The target is a surface antigen domain-containing protein from Hyphomicrobiales: MGASSESALWRGRSEDVTGSIAKPAPKLSRRLDAEDLRRAMAALGTALDPQGSGASVHWDNPQSGAKGSFTPTGQPYPIDAKVCRAFTAEISAEESVEKIQGHACREKSAEWALTEVKAVNKG

The starting design is a 91-residue minibinder: SKEDEKKMEKVFEIMEMLMEDFVGEVKNLKRKKKKDKGGKKELEREIENYKEYLYKQLKKYLKKAVPGLSDEEIEKILKLFMKEFENKLNN

Modelled complex:
Amino acid sequence: MGASSESALWRGRSEDVTGSIAKPAPKLSRRLDAEDLRRAMAALGTALDPQGSGASVHWDNPQSGAKGSFTPTGQPYPIDAKVCRAFTAEISAEESVEKIQGHACREKSAEWALTEVKAVNKG
Amino acid sequence: SKEDEKKMEKVFEIMEMLMEDFVGEVKNLKRKKKKDKGGKKELEREIENYKEYLYKQLKKYLKKAVPGLSDEEIEKILKLFMKEFENKLNN
Repeated sequence: MGASSESALWRGRSEDVTGSIAKPAPKLSRRLDAEDLRRAMAALGTALDPQGSGASVHWDNPQSGAKGSFTPTGQPYPIDAKVCRAFTAEISAEESVEKIQGHACREKSAEWALTEVKAVNKG
Repeated sequence: SKEDEKKMEKVFEIMEMLMEDFVGEVKNLKRKKKKDKGGKKELEREIENYKEYLYKQLKKYLKKAVPGLSDEEIEKILKLFMKEFENKLNN
């Protein structure tokens, strides 16, 4: 499942960065502006909410025309000091559609944060 | 030690978070299945699957996070968490 070169997220996980805290967090797509990302991350939090229906949650930004959806794909699971969950996403921006697999995690009382993003290919 | 106590508090905090998430999942499942005439037996099976999955995840996490615990200590802790889980499902 090699991410495309646009998956700078894995580039930032290079080999030995113990201060990887300074690395950029995974991004859903380079085609999204800051407001797109804020709206998308809010929708992701709703989609991963255990009280939710498990259905896709949609978001859009009328200013940019970007839009997308998130769908949880598994049950929550614990890792280290976090609880995590897998999802798939579809993002439409600049007349391009991207399909994504990812994981997000949260600590106590925190918002969901992306920990892994991969482009989905047939192969 | 103080480090061990803080580590254990964190471990229990994560286990509690996971348990609360599963409570939410089961309550949502119950709402979805209210309309299905044959759904009661299916619902019970699905709830049992959630319990089994939660138990396995908590056990695996606890063993990895606190490797010095004996099997007996682990089972005692898990029994308490699963009892709390069931209590929350019945509220």

The site spans the target's strand residues Y77, P78, I79, K82, V83, R85 and R106, and its loop residues P50 to S53, Q75, P76, D80, A81, E107 and K108. The binder meets it with helices 1 and 2. All structures and binding effects here are computed, and none has been checked by experiment.

Each step mutates the parent, meaning the best binder so far, and is compared with it.

## Step 1: Position 17

What's the likely effect of M17F?

Prediction: Likely a large loss in binding.

In helix 1, M17 lies against the target's V83, R106, E107 and K108. The mutant cannot be placed reliably on the target, so its contacts offer no explanation. The parent stays.

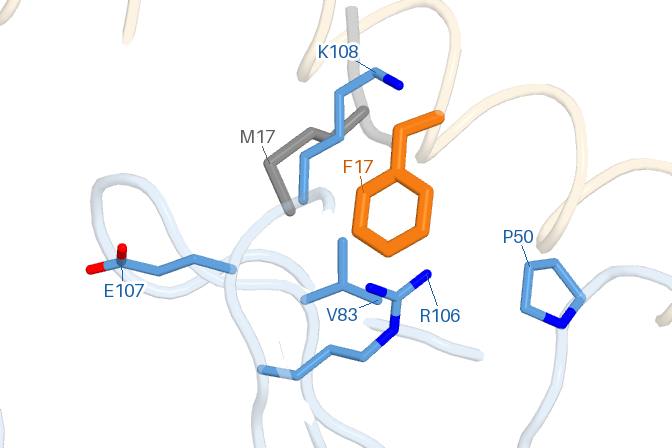
M17F near the target's V83, R106, E107 and K108, with the old side chain gray, the new one orange and target residues blue. These views use one predicted model apiece and draw its polar contacts as dashes; the description keeps to bonds found in a majority of the models.

## Step 2: Position 13

What does E13K do to affinity for the target?

Prediction: It reduces it.

E13, in helix 1, forms a salt bridge with the target's K108. Lysine still touches K108 but replaces opposite charges with like ones, which probably explains the loss. E13 is kept.

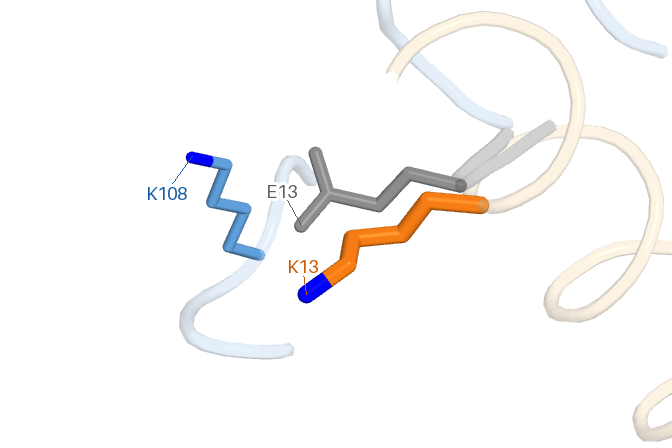
E13K beside the target's K108.

## Step 3: Both helices

What happens when the binder carries E13P, I14L, N28F and Y50Q?

Prediction: Binding probably deteriorates sharply.

In the parent, E13 pairs with the target's K108 and I14 rests on its A81, while N28 and Y50 hydrogen-bond to the target's G52 backbone and Q75, respectively. No dependable complex emerges for the mutant. Proline may disrupt helix 1, but the cause is not isolated. All four are dropped.

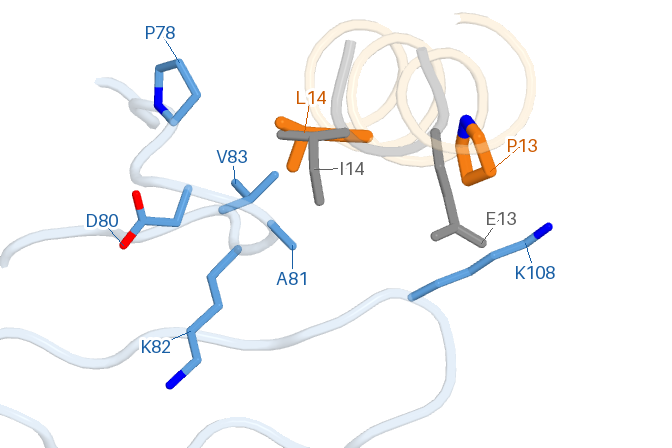
I14L and E13P near the target's A81, V83 and K108.

## Step 4: Position 25

What's the likely effect of E25M?

Prediction: Likely a gain in binding.

E25, in helix 1, touches the target's P50 and forms a salt bridge with its R85. Methionine gives up the bridge but reaches across P50, Q75 and P76. A flexible, nonpolar chain seems to suit these proline rings better than a charge does. E25M is carried forward.

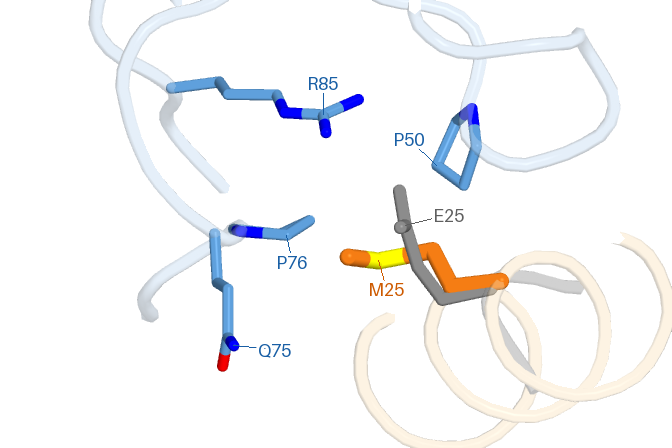
E25M among the target's P50, Q75, P76 and R85.

## Step 5: Positions 10, 25, 50 and 53

What do K10V, M25V, Y50E and Y53I do to affinity?

Prediction: They lower it.

The shorter V25 only grazes the target's P50, P76 and R85. In helix 2, I53 nearly loses the tyrosine's contact with target Q75, though E50 hydrogen-bonds to that residue. Position 10 just brushes target A81 either way. Thinner packing may be the cost, and the parent stays.

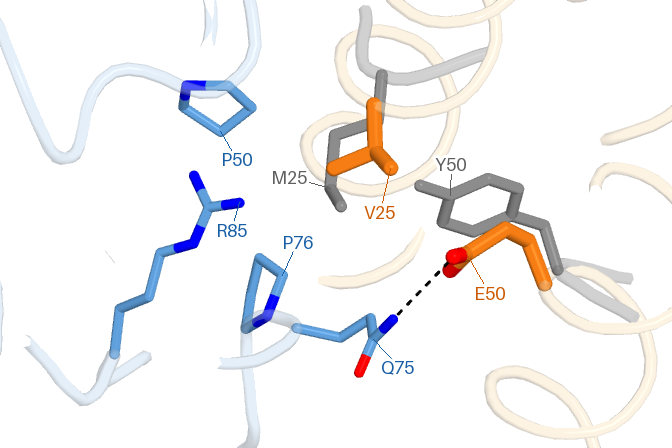
M25V and Y50E near the target's P50, Q75, P76 and R85.

## Step 6: Positions 21, 22, 50 and 61

What happens with D21G, F22W, Y50F and Y61H?

Prediction: Binding probably becomes much weaker.

The parent's D21 forms a salt bridge with target R106, F22 and Y50 rest on target P76 and Q75, and Y61 covers target P78 to D80. The mutant's placement is too uncertain to read. Glycine cannot keep the bridge and tends to loosen helices, but any of the four could contribute. None is kept.

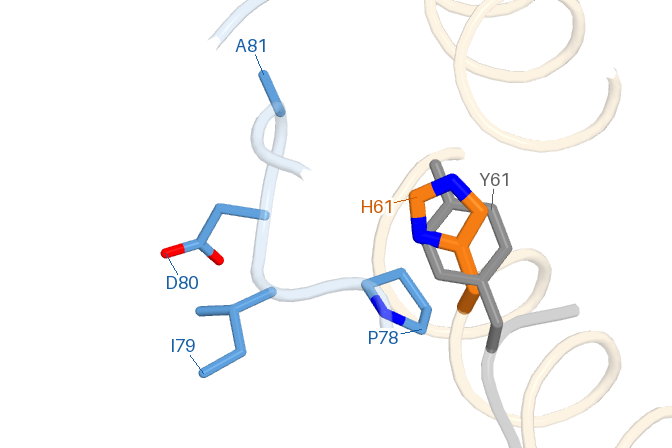
Y61H beside the target's P78, I79, D80 and A81.

## Step 7: Position 17

What's the likely effect of M17F now that the parent has M25?

Prediction: Likely a loss in binding.

F17 meets the same target residues as methionine: V83, R106, E107 and K108. Binder E13 stops packing against target K108, while binder Y53 gains hydrogen bonds to the target backbone. These mixed changes do not clearly explain the result. M17 stays.

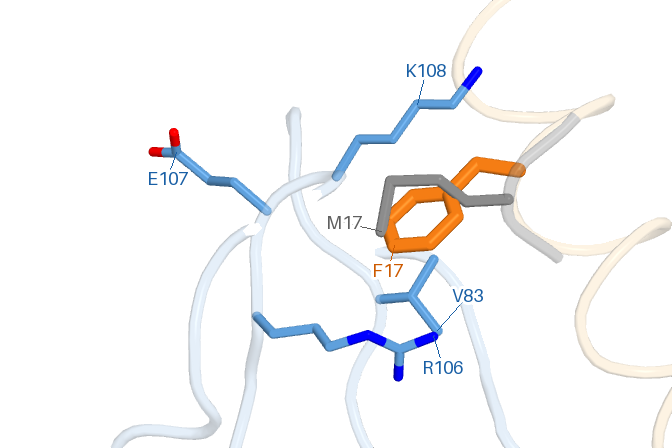
M17F against the target's V83, R106, E107 and K108.

## Step 8: Position 24

What does G24A do to affinity?

Prediction: It raises it.

G24, in helix 1, hardly reaches the target's P50 and Q51, whereas alanine sits against both. Its methyl group probably fills a small gap, and alanine also favors a helix more than glycine does. G24A joins the parent.

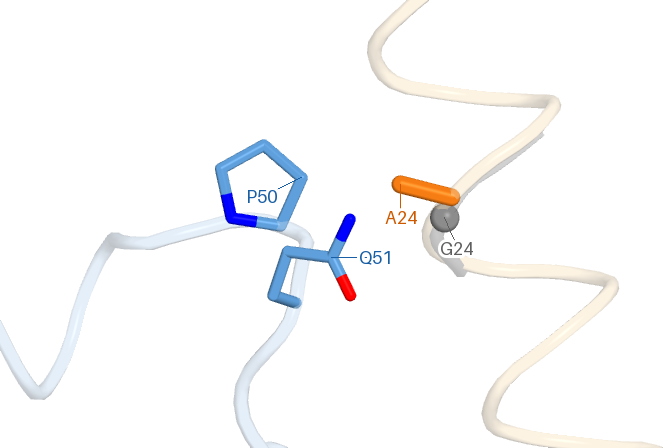
G24A next to the target's P50 and Q51.

## Step 9: Position 61

What happens when the binder carries Y61I?

Prediction: Binding probably falls steeply.

Y61, in helix 2, lies along the target's P78, I79 and D80 and hydrogen-bonds to the D80 backbone. Isoleucine keeps only P78, and the binder shifts on the target. Tyrosine's reach and hydroxyl group both plausibly matter, so Y61 remains.

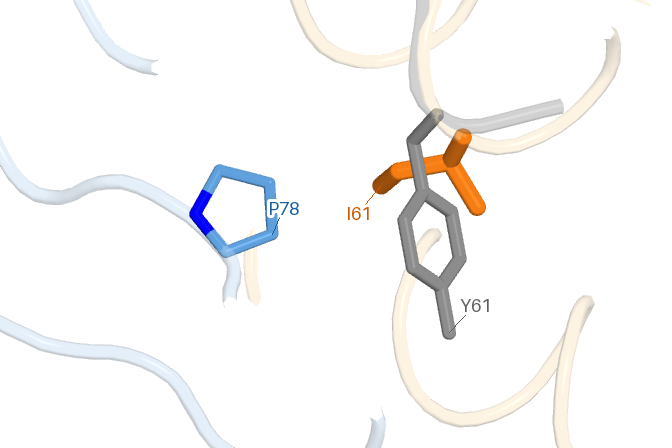
Y61I by the target's P78, with the old binder overlaid on the new pose.

## Step 10: Positions 13, 24, 50 and 61

What's the likely effect of E13A, A24Q, Y50A and Y61F?

Prediction: Likely a large loss in binding.

The new alanines let go of the target's K108 and Q75, although Q24 adds a hydrogen bond to target Q51. F61, lacking the hydroxyl, loses the backbone bond and touches only target P78. That echoes step 9, but the mutations cannot be judged separately. The set is discarded.

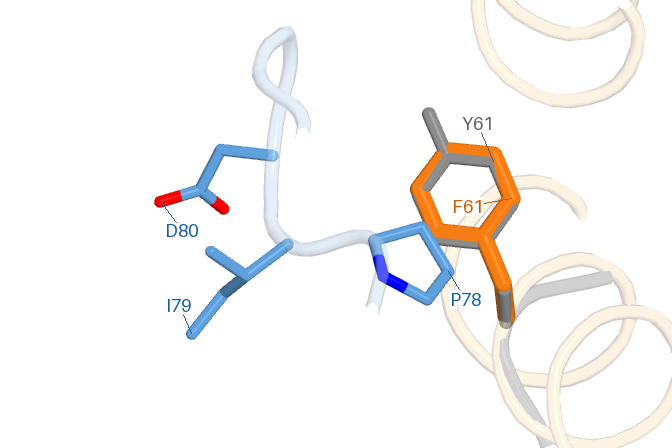
Y61F near the target's P78, I79 and D80.

## Step 11: Positions 13, 14, 22 and 50

What do E13M, I14M, F22E and Y50D do to affinity?

Prediction: They reduce it greatly.

M13 forfeits the salt bridge to target K108. M14 spreads beyond the target's A81 and K82 onto P78 and V83. E22 and D50 trade aromatic packing for hydrogen bonds to target Q75, and placing two acids so close may be costly. More contacts need not mean better predicted binding. The parent stays.

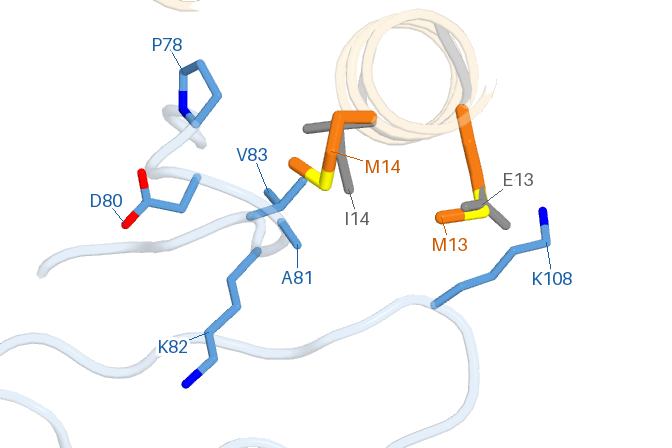
I14M and E13M near the target's P78, A81, V83 and K108.

## Step 12: Positions 14, 22, 50 and 55

What happens with I14T, F22I, Y50K and Y55H?

Prediction: Binding probably improves.

The smaller T14 keeps target A81 but releases K82, and I22 only skims target Q75 and P76. K50 hydrogen-bonds to target Q75 where tyrosine packed, while position 55 stays off the interface. Binder Y53 gains a hydrogen bond to the target's P76 backbone, and Y61 moves its backbone bond from target D80 to A81.

Less bulk may let the helices settle more comfortably, though no single mutation can take the credit. All four are carried forward.

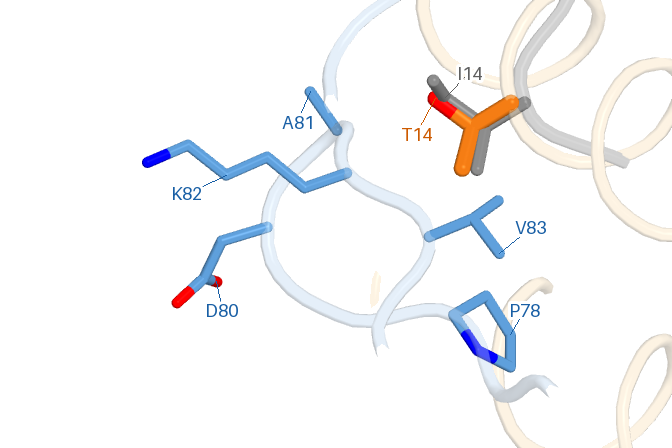
I14T near the target's P78, A81, K82 and V83.

## Step 13: Positions 13, 21, 25 and 61

What's the likely effect of E13K, D21F, M25F and Y61L?

Prediction: Likely a large loss in binding.

The salt bridges to the target's K108 and R106 disappear. F21 extends to target V83, R85 and W112, but F25 makes only glancing contact, and L61 retains just target P78. The added nonpolar contact apparently cannot repay these losses, and the set is dropped.

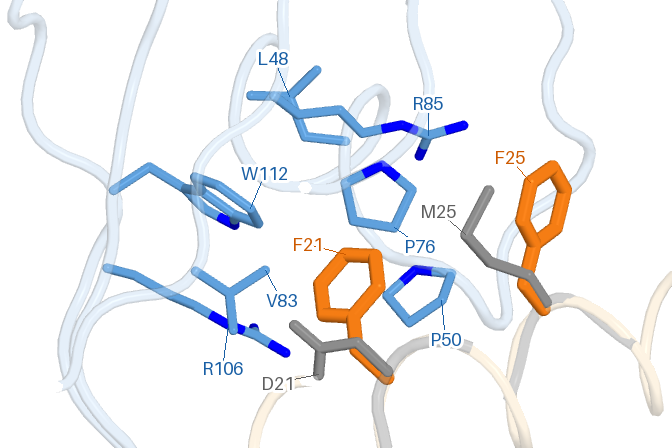
D21F and M25F near the target's P50, P76, R85 and R106, with the old binder overlaid on the new pose.

## Step 14: Along helix 1

What do K10E, E13Q, L18F and M25E do to affinity?

Prediction: They weaken it.

E10 still touches target A81, and F18 adds target Y77 to leucine's contacts with P76, P78 and V83. Neutral Q13 loses the bridge to target K108. E25 regains the bridge to target R85 but leaves P50. Steps 2 and 4 make these last two mutations the likelier causes. The parent stays.

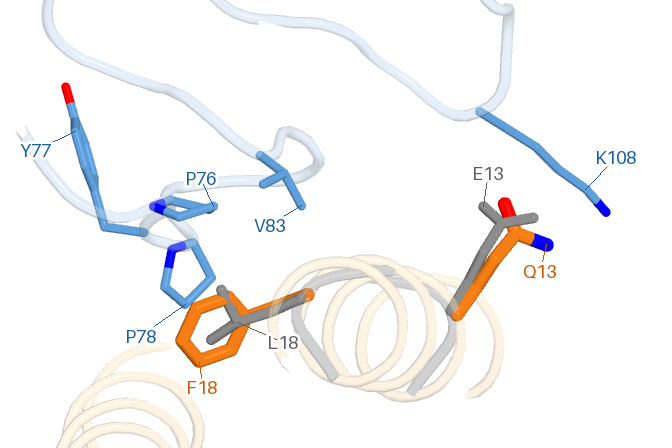
L18F and E13Q near the target's P76, Y77, P78 and K108, with the old binder overlaid on the new pose.

## Step 15: Positions 13, 20, 25 and 32

What happens with E13D, E20D, M25F and K32R?

Prediction: Binding probably deteriorates.

D13 preserves the bridge to target K108, and position 20 remains out of contact. F25 adds target R85 to P50 and P76, and R32 reaches target S53. The contacts do not account for the decline, though aspartate's weaker preference for helices might contribute. None is kept.

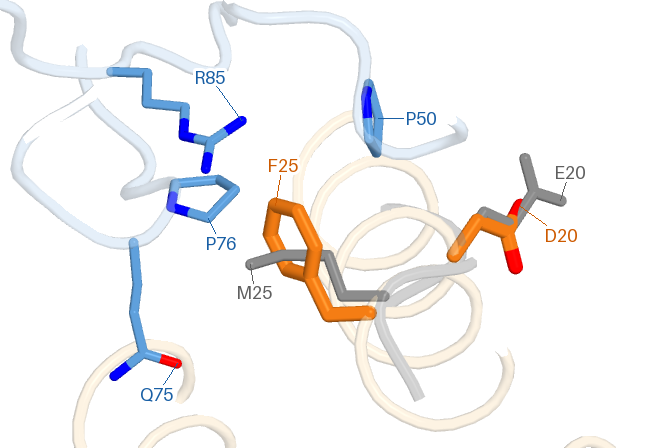
M25F and E20D with the target's P50, Q75, P76 and R85.

## Step 16: Position 17

What's the likely effect of M17F in the present parent?

Prediction: Likely no real change.

F17 again meets the target's V83, R106, E107 and K108. Binder E13 loses its salt bridge to K108, but binder E20 forms one, perhaps compensating. The ring's predicted cost seems to depend on the surrounding sequence. With nothing gained, M17 stays.

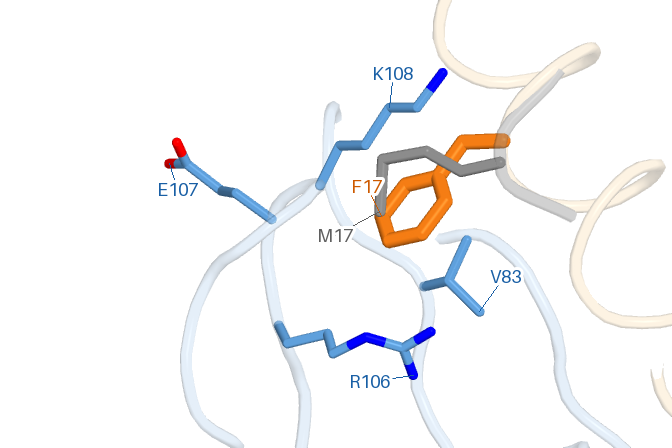
M17F among the target's V83, R106, E107 and K108.

## Step 17: Position 14

What does T14R do to affinity?

Prediction: It reduces it sharply.

T14 rests on the target's A81. With arginine, no trustworthy arrangement of the complex is found. A long, positive side chain may be crowded here or repelled by the target's nearby K82, though no contacts confirm this. T14 is retained.

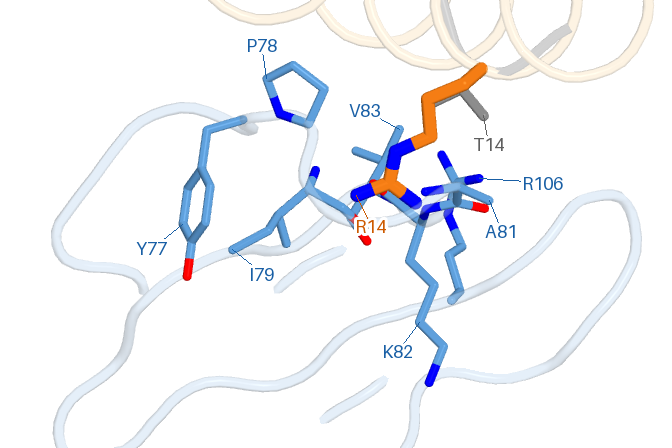
T14R near the target's A81, K82, V83 and R106, with the variant overlaid on the parent's pose.

## Step 18: Helices 2 and 3

What happens with E44K, E52R, D71E and L80K?

Prediction: Binding probably stays level.

Binder positions 44 and 52 lie in helix 2, and 71 and 80 in helix 3. None makes lasting contact with the target before or after, which likely explains why even charge reversals are tolerated. The parent stays.

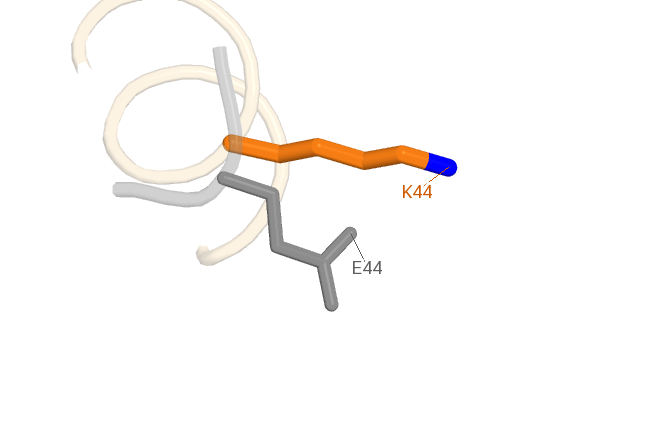
E44K, with no target residue close enough to draw.

## Step 19: Position 57

What's the likely effect of Q57L?

Prediction: Likely a large loss in binding.

Q57, in helix 2, lies against the target's P78. Leucine might seem a natural partner for proline, yet the mutant has no reliable modeled position. Glutamine's polar tip or slimmer shape may matter, but the reason is unresolved. Q57 stays.

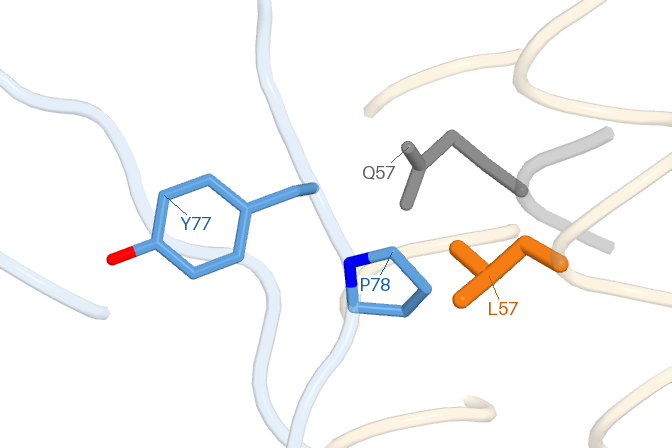
Q57L beside the target's Y77 and P78, with the variant overlaid on the parent's pose.

## What this target wants

The best design comes from step 12 and carries I14T, F22I, G24A, E25M, Y50K and Y55H. Its interface is modeled with confidence, and it is predicted to bind far better than the start.

Its sequence is: SKEDEKKMEKVFETMEMLMEDIVAMVKNLKRKKKKDKGGKKELEREIENKKEYLHKQLKKYLKKAVPGLSDEEIEKILKLFMKEFENKLNN

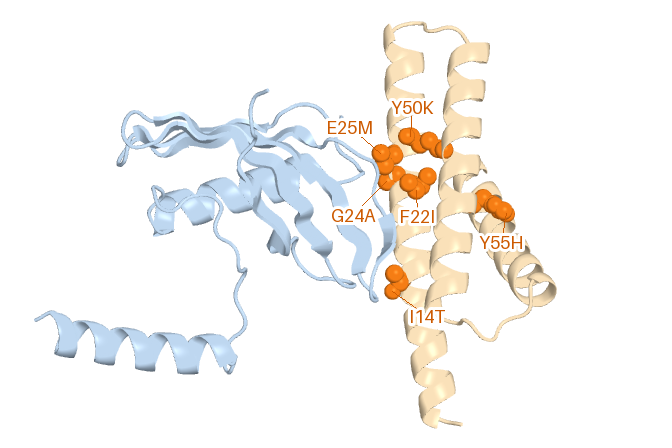
The final complex, with the target pale blue, the binder pale orange and side chains that differ from the start as orange spheres.

On helix 1, the predictions favor an acid at 13 facing target K108, alanine at 24 against target P50 and Q51, and methionine at 25 over target P50 and P76. M17 and L18 supply packing around target V83, and a compact threonine at 14 fits beside target A81. D21 pairs with target R106, though it is never mutated alone.

On helix 2, they favor glutamine at 57 against target P78, and tyrosine at 61, which combines packing with a hydrogen bond to the target backbone. K50 and Y53 engage target Q75, with their separate contributions unknown.

The predictions argue against lysine at 13, arginine at 14, leucine at 57 and isoleucine at 61, while phenylalanine at 17 is neutral at best. Overall, they favor close-fitting side chains that preserve the salt bridges to target K108 and R106 and the hydrogen bonds to its backbone.